The target is a ParE-like toxin domain-containing protein from Nitrospirillum amazonense, possibly just one domain of it. The site spans helices and strands, where hydrophobic side chains lie alongside charged ones.

Target sequence: MQSRATKGFWRLYRQLPRNIRKSAKRAYVMWKMDPQYAALHFKRLNTKEPMYSIRVGLHYRALGLFEGDTIYWFWIGTHADYDTLIR

The starting binder is a 126-residue nanobody: QVQLVESGGGLVQAGDSLRLSCAASGRTSSIRAMAWFRQAPGKEREFVAAINLKDGSTYYADSVRGRFTISKDNAKNTVNLRMNSLKSEDTAIYYCAAARFFIGVIITLGLLWDYWGQGTQVTVSS

The two are predicted to dock like this:
Amino acid sequence: MQSRATKGFWRLYRQLPRNIRKSAKRAYVMWKMDPQYAALHFKRLNTKEPMYSIRVGLHYRALGLFEGDTIYWFWIGTHADYDTLIR
Amino acid sequence: QVQLVESGGGLVQAGDSLRLSCAASGRTSSIRAMAWFRQAPGKEREFVAAINLKDGSTYYADSVRGRFTISKDNAKNTVNLRMNSLKSEDTAIYYCAAARFFIGVIITLGLLWDYWGQGTQVTVSS
């Protein structure tokens, strides 16, 4: 499984606190090694689009869209913002 | 890479109509969504309208619903915004945006759109 990120994802990423950016990097490294690692909570959402979520530290989430053999990360933010987006 | 160029802005009077166009060039086969945003002086950029390029579905901000129409030109990677019954509150720089994916949960969030035009000024005088 390949991984890419959209320009929008990087704009959001650059706005994160430094410790959260470090947590995102660790989550990505772990996801590359084993997407099924339990602490990641990598899961398919109940949406029309093939959308997946992943945990970034305790209070953040990232969203990706699966197409072909590639996941495209398009959003990262707080758990609260995630709940507002997904409702 | 994708480039977006807006045209059609100008100075008009309240009640007038205008038509904005946004031409996309470059690697346009990868784009599935286009939108219009606007930014008035001293205000945040706000969503205006979006179109799914694959199925033609459209979405509008409440402030423009019924007055503005977004449409695509199937032959030309071009998206238009027909603005009717213009008000002074519509005065803004209008930006075209494009994205690889049409993702409903983020459609109004300007920060998440991949490509942006330079903008075209629309001024509505009373």

Nothing here is measured: the structures are computed, and every binding outcome is inferred from them. Residues are numbered sequentially along each chain, not by an antibody scheme.

At the start, binder Arg32 in CDR1 and Arg100 in CDR3 form salt bridges with target Glu67, and CDR3 supplies the remaining contacts. All replacements are in the binder and, except at position 32, in CDR3. Each step builds on and is compared with the reference, the best design so far, and its replacements are kept only where stated.

How would p.Ile106Leu change the interaction with the target?

Prediction: It would weaken it. Binder Ile106 rests against target Phe74, whereas the leucine variant has no reliable pose. The two side chains are equal in size, so shape may matter here.

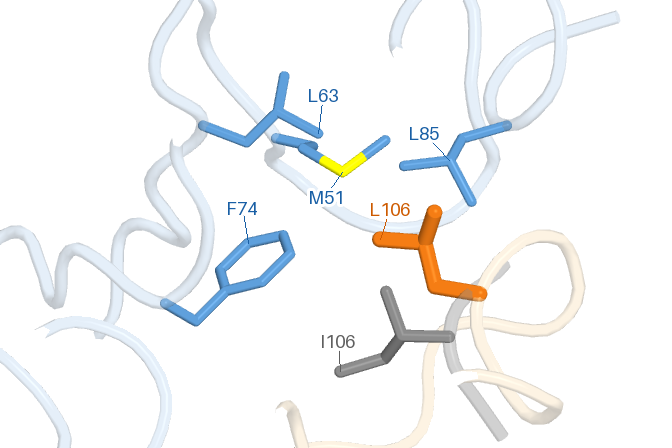
The p.Ile106Leu replacement, old side chain gray and new orange, with target Met51, Leu63, Phe74 and Leu85 in blue. These views use one predicted model apiece and draw its polar contacts as dashes; the discussion ignores those that don't recur across predictions.

Can p.Asp114Trp be regarded as beneficial for engagement of the target?

Prediction: No, it is detrimental. Binder Asp114 hydrogen-bonds to the backbone of target Lys7. With tryptophan the binder's placement becomes uncertain, perhaps because a bulky ring cannot stand in for that small acceptor.

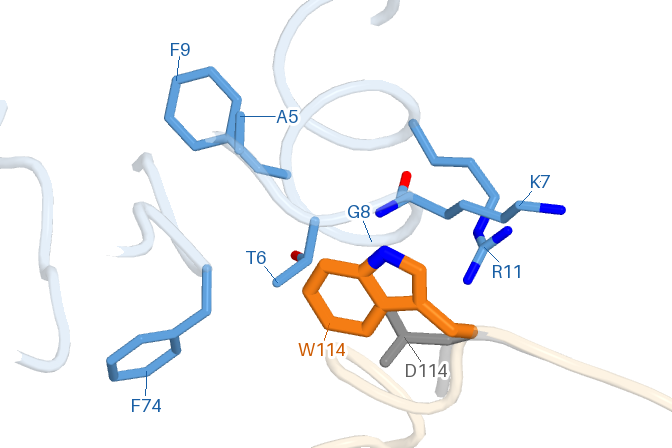
The p.Asp114Trp variant laid onto the reference pose, with target Lys7, Gly8 and Arg11.

What's the binding outcome of p.Trp113Asp?

Prediction: A reduction. Binder Trp113 makes a backbone hydrogen bond with target Arg11. Aspartate could in principle keep that bond and attract the arginine, yet no dependable pose emerges, and the contacts do not explain why.

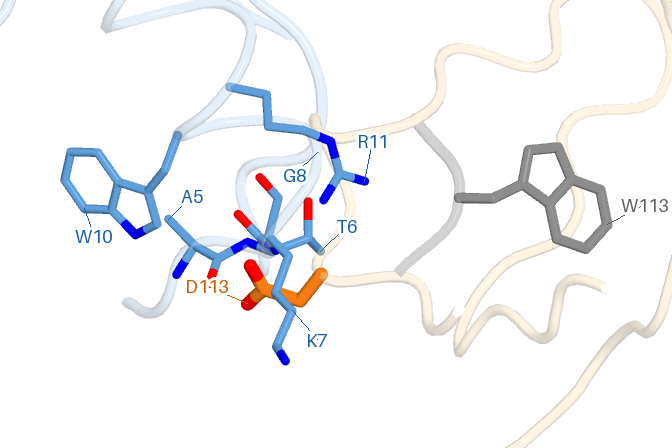
The p.Trp113Asp variant laid onto the reference pose, with target Lys7, Trp10 and Arg11.

Is p.Leu112Met likely to make the binder stickier toward the target?

Prediction: No, likely unchanged. Binder Leu112 lies against target Gly8, Leu12 and Trp75, while the more flexible methionine finds no lasting contact. That packing therefore seems dispensable.

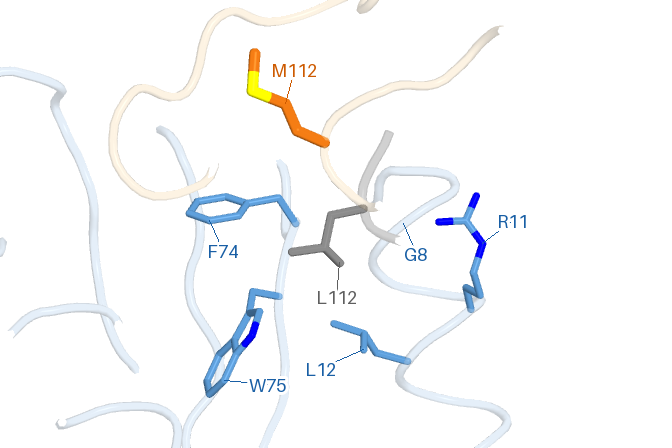
The p.Leu112Met replacement with target Gly8, Leu12 and Trp75.

Suppose p.Leu112Gln + p.Trp113Tyr were introduced into the binder. What would happen to its binding?

Prediction: Probably little change at all. Binder Gln112 gives up the leucine's packing, and Tyr113 only grazes target Arg11, without the former backbone bond. Binder Arg100 also leaves target Tyr72, and binder Leu111 loses its backbone bond to Arg11. New packing of binder Val105 against target Phe74 may compensate.

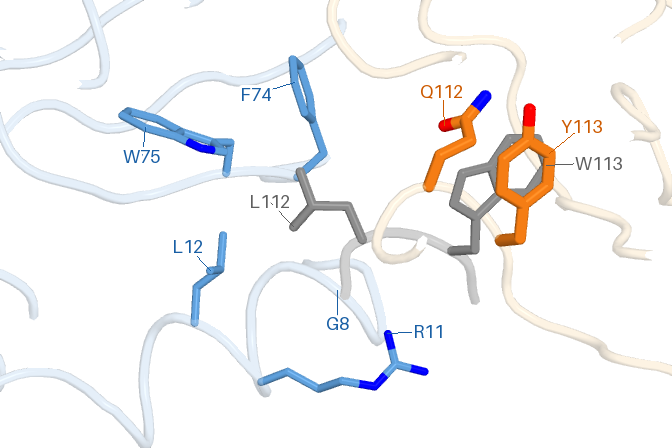
The p.Leu112Gln + p.Trp113Tyr replacements with target Arg11, Leu12 and Trp75.

How would p.Ile103Val + p.Val105Leu change the interaction with the target?

Prediction: They would weaken it. Binder Ile103 sits against target Phe74, and binder Val105 brushes target Met51 and Leu85. The variant cannot be placed reliably. Shortening residue 103 may cost useful packing, but the two effects cannot be separated.

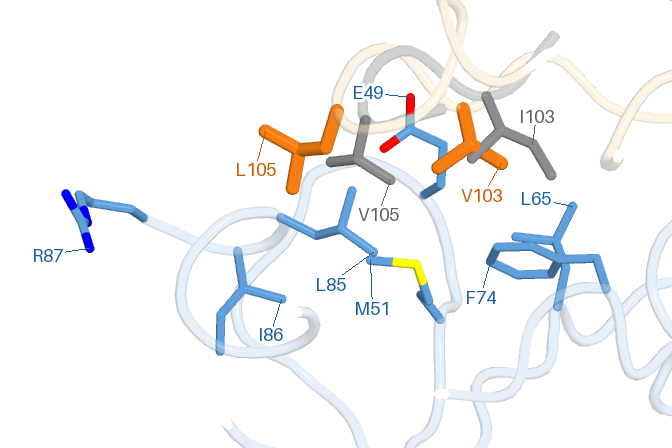
The p.Ile103Val + p.Val105Leu replacements with target Met51, Phe74 and Leu85.

Can p.Leu112Phe be regarded as beneficial for engagement of the target?

Prediction: No, it is detrimental. The leucine's contacts with target Gly8, Leu12 and Trp75 give way to an uncertain pose. Since flexible methionine and glutamine are tolerated, a rigid ring may be too bulky here.

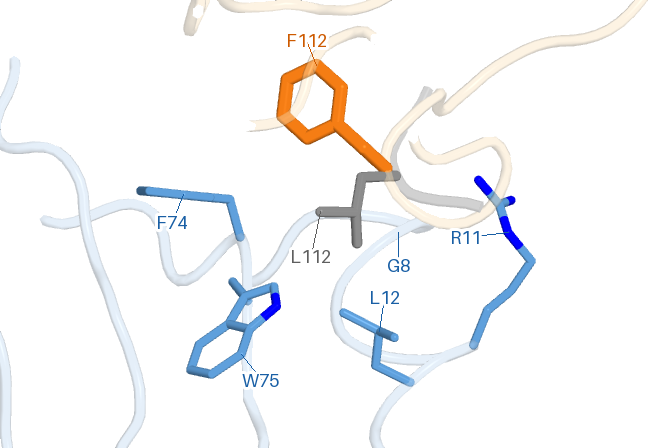
The p.Leu112Phe replacement with target Gly8, Leu12 and Trp75.

What's the binding outcome of p.Gly104Ile + p.Asp114Tyr + p.Tyr115Trp?

Prediction: A reduction. Binder Gly104 skims target Glu49, while binder Asp114 bonds to the backbone of target Lys7 and binder Tyr115 leans on that lysine. Enlarging all three leaves no convincing pose, possibly through crowding or loss of the hydrogen bond.

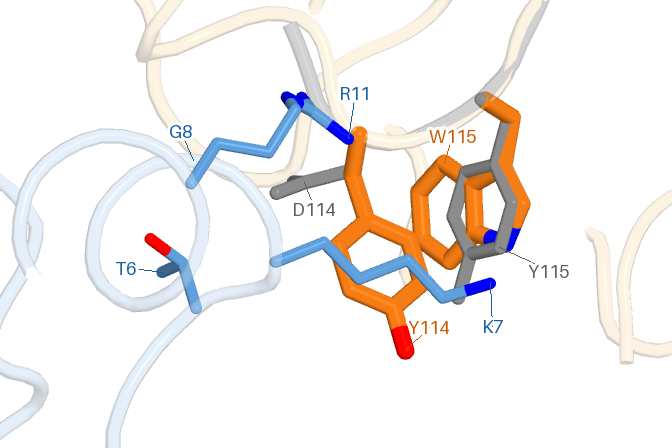
The p.Asp114Tyr + p.Tyr115Trp replacements laid onto the reference pose, with target Thr6, Lys7 and Arg11.

Is p.Gly104Asn + p.Trp113Glu likely to make the binder stickier toward the target?

Prediction: No, likely less sticky. The original residues provide a light touch on target Glu49 and a backbone bond to target Arg11, and the variant has no settled placement. The loop may need glycine's flexibility at 104, disfavor an acid at 113, or both.

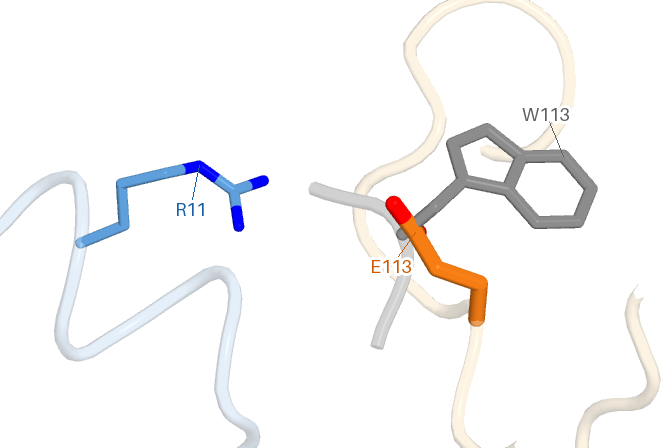
The p.Trp113Glu replacement with target Arg11.

Suppose p.Val105Leu + p.Leu111Ile + p.Trp113Tyr were introduced. What would happen to binding?

Prediction: It would likely improve greatly, and this becomes the reference. Where valine hardly reaches, binder Leu105 nestles against target Met51, Leu85 and Ile86. Binder Ile111 keeps target Leu12 but trades Arg11 for Gly8, and binder Tyr113 merely brushes Arg11 instead of bonding to it. Binder Leu112 loses some packing, and Asp114 its hydrogen bond.

Fuller coverage of the hydrophobic patch plausibly outweighs these losses. Still, no replacement is isolated, and Leu105 fares worse when paired with Val103.

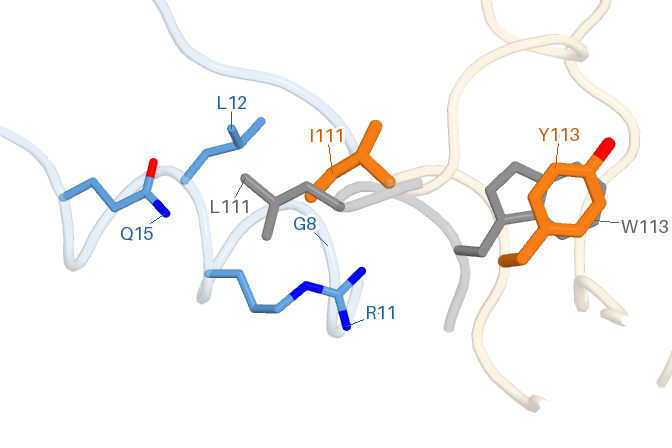
The p.Leu111Ile + p.Trp113Tyr replacements with target Gly8, Arg11, Leu12 and Gln15.

How would p.Arg32Lys + p.Arg100Glu + p.Ile111Leu change the interaction with the target?

Prediction: They would weaken it greatly. Binder Arg32 pairs with target Glu67, binder Arg100 lies on target Tyr72, and binder Ile111 meets target Gly8 and Leu12. Changing all three leaves no trustworthy pose, and this step alone cannot assign the blame.

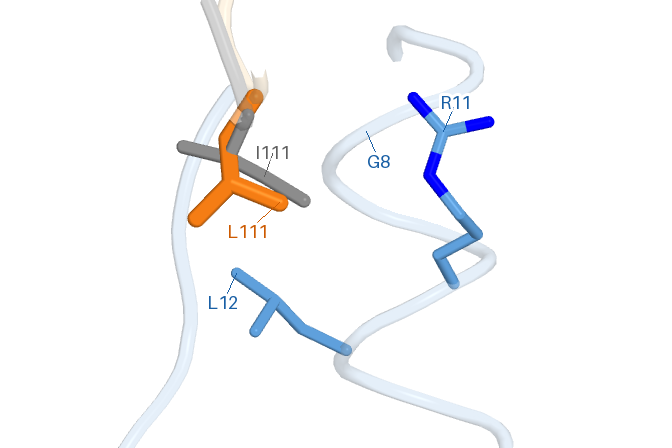
The p.Ile111Leu replacement with target Gly8, Arg11 and Leu12.

Can p.Ile106Thr + p.Ile107Ala be regarded as beneficial for engagement of the target?

Prediction: Yes, the pair is beneficial and joins the reference. Binder residue 106 keeps target Leu85 and exchanges Phe74 for Trp75, while residue 107 has no stable contact before or after. Binder Phe101 gains target Phe74 and binder Ile111 a backbone bond to target Arg11, so the smaller side chains may let the loop settle differently. Meanwhile, binder Gly104 loses a backbone bond to target Glu49, and binder Arg100 ends up near the similarly positive target Lys7.

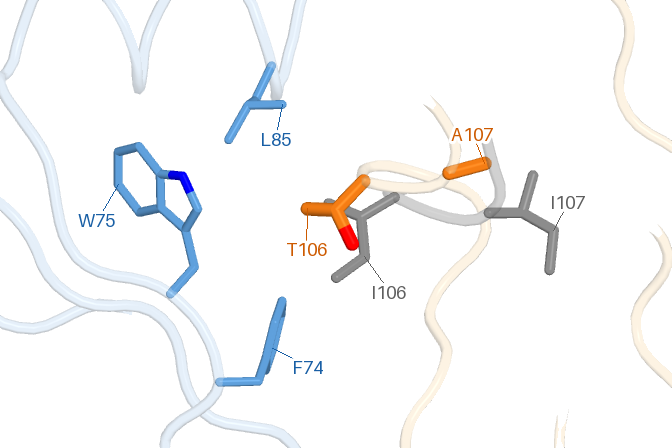
The p.Ile106Thr + p.Ile107Ala replacements with target Phe74, Trp75 and Leu85.

What's the binding outcome of p.Arg100Gln + p.Phe101Gly + p.Leu105Val?

Prediction: A large reduction. Glutamine removes the positive charge beside target Lys7, but glycine deletes a ring touching target Thr6, Leu65, Tyr72 and Phe74, and valine shortens the reach toward target Met51, Leu85 and Ile86. Lost hydrophobic packing probably explains why no reliable pose remains.

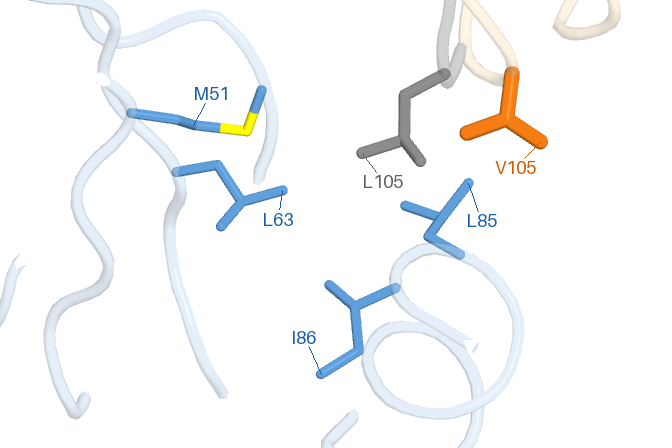
The p.Leu105Val replacement laid onto the reference pose, with target Met51, Leu85 and Ile86.

Is p.Leu105Trp + p.Ile111Asn likely to make the binder stickier toward the target?

Prediction: No, likely far less sticky. The binder shifts, and its Trp105 keeps target Met51 but leaves Leu85 and Ile86, hydrogen-bonding to Glu49 instead. Binder Asn111 bonds to target Thr6 and Arg11 and touches Gly8, giving up Leu12 and Gln15. The added polar bonds apparently cannot repay the lost nonpolar fit.

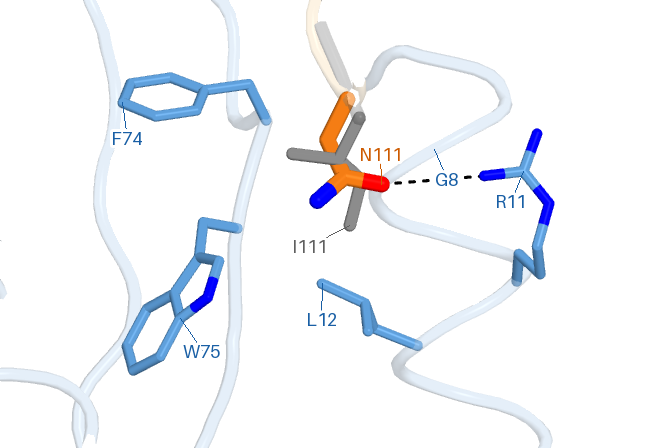
The p.Ile111Asn replacement, with the old binder laid onto the new pose, and target Gly8, Arg11 and Leu12.

Suppose p.Ile111Leu alone were introduced. What would happen to binding?

Prediction: It would probably weaken sharply. Binder Ile111 fits against target Arg11, Leu12 and Gln15, with a backbone bond to Arg11, whereas leucine leaves the pose uncertain. Leucine does contact this helix in the starting design, so the preference for isoleucine's branching may depend on the surrounding loop.

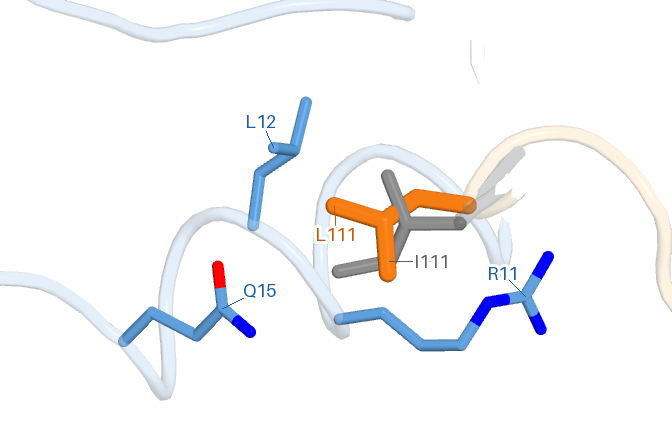
The p.Ile111Leu variant laid onto the reference pose, with target Arg11, Leu12 and Gln15.

How would p.Arg100Glu change the interaction with the target?

Prediction: It would strengthen it, giving a new reference. Binder residue 100 still lies against target Lys7, but a salt bridge replaces the meeting of like charges, which is the likely reason. Binder Tyr113 also gains a backbone bond to target Arg11, and binder Asp114 gains packing against Lys7. The earlier loss involving Glu100 may thus reflect its companion replacements or the different reference.

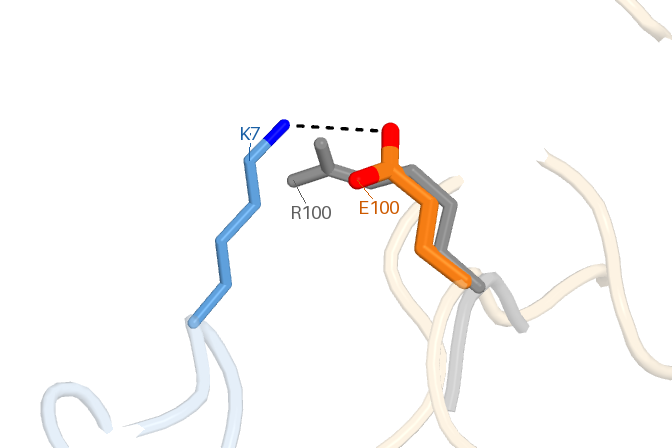
The p.Arg100Glu replacement with target Lys7.

Can p.Arg32Lys + p.Phe101Leu + p.Tyr113Trp be regarded as beneficial for engagement of the target?

Prediction: No, the set is strongly detrimental. Binder Arg32 bridges to target Glu67, binder Phe101 covers target Thr6, Leu65 and Phe74, and binder Tyr113 has a backbone bond with target Arg11. Each replacement preserves broad chemical character, yet no dependable pose results, suggesting that exact shape matters at one or more of these positions.

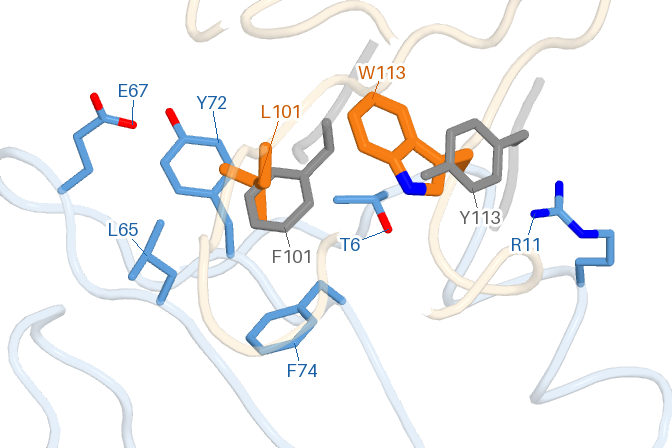
The p.Phe101Leu + p.Tyr113Trp replacements with target Thr6, Arg11, Leu65 and Phe74.

The best design overall carries p.Arg100Glu + p.Val105Leu + p.Ile106Thr + p.Ile107Ala + p.Leu111Ile + p.Trp113Tyr. It is predicted to bind far better than the start, with a confidently modelled interface.

Final sequence: QVQLVESGGGLVQAGDSLRLSCAASGRTSSIRAMAWFRQAPGKEREFVAAINLKDGSTYYADSVRGRFTISKDNAKNTVNLRMNSLKSEDTAIYYCAAAEFFIGLTATLGILYDYWGQGTQVTVSS

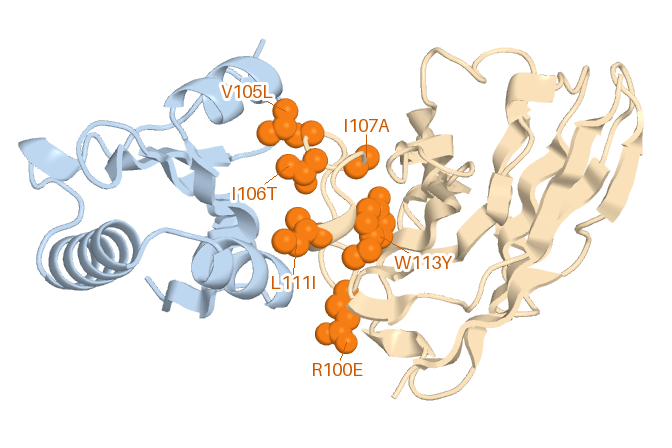
The final complex, target pale blue and binder pale orange, with side chains that differ from the start as orange spheres.

What does this target want from a binder?

The predictions favor a closely fitted, largely hydrophobic CDR3. Binder Phe101 and Ile103 cover target Leu65 and Phe74, binder Leu105 reaches target Met51 and Leu85, and binder Ile111 lies along the target helix at Arg11, Leu12 and Gln15. The smaller Thr106, touching target Phe74 and Leu85, is favored together with Ala107.

Around that core, they favor complementary charges: binder Arg32 with target Glu67, binder Glu100 with target Lys7, and binder Asp114 with target Arg11, which also takes backbone bonds from binder residues 111 to 113.

They disfavor leucine at 106, phenylalanine at 112, aspartate at 113, tryptophan at 114 and, in the remodelled loop, arginine at 100 or leucine at 111. Less certainly, because these changes come only in combinations, they argue against lysine at 32, shrinking 101 or 103, replacing Gly104, tryptophan at 105 and asparagine at 111.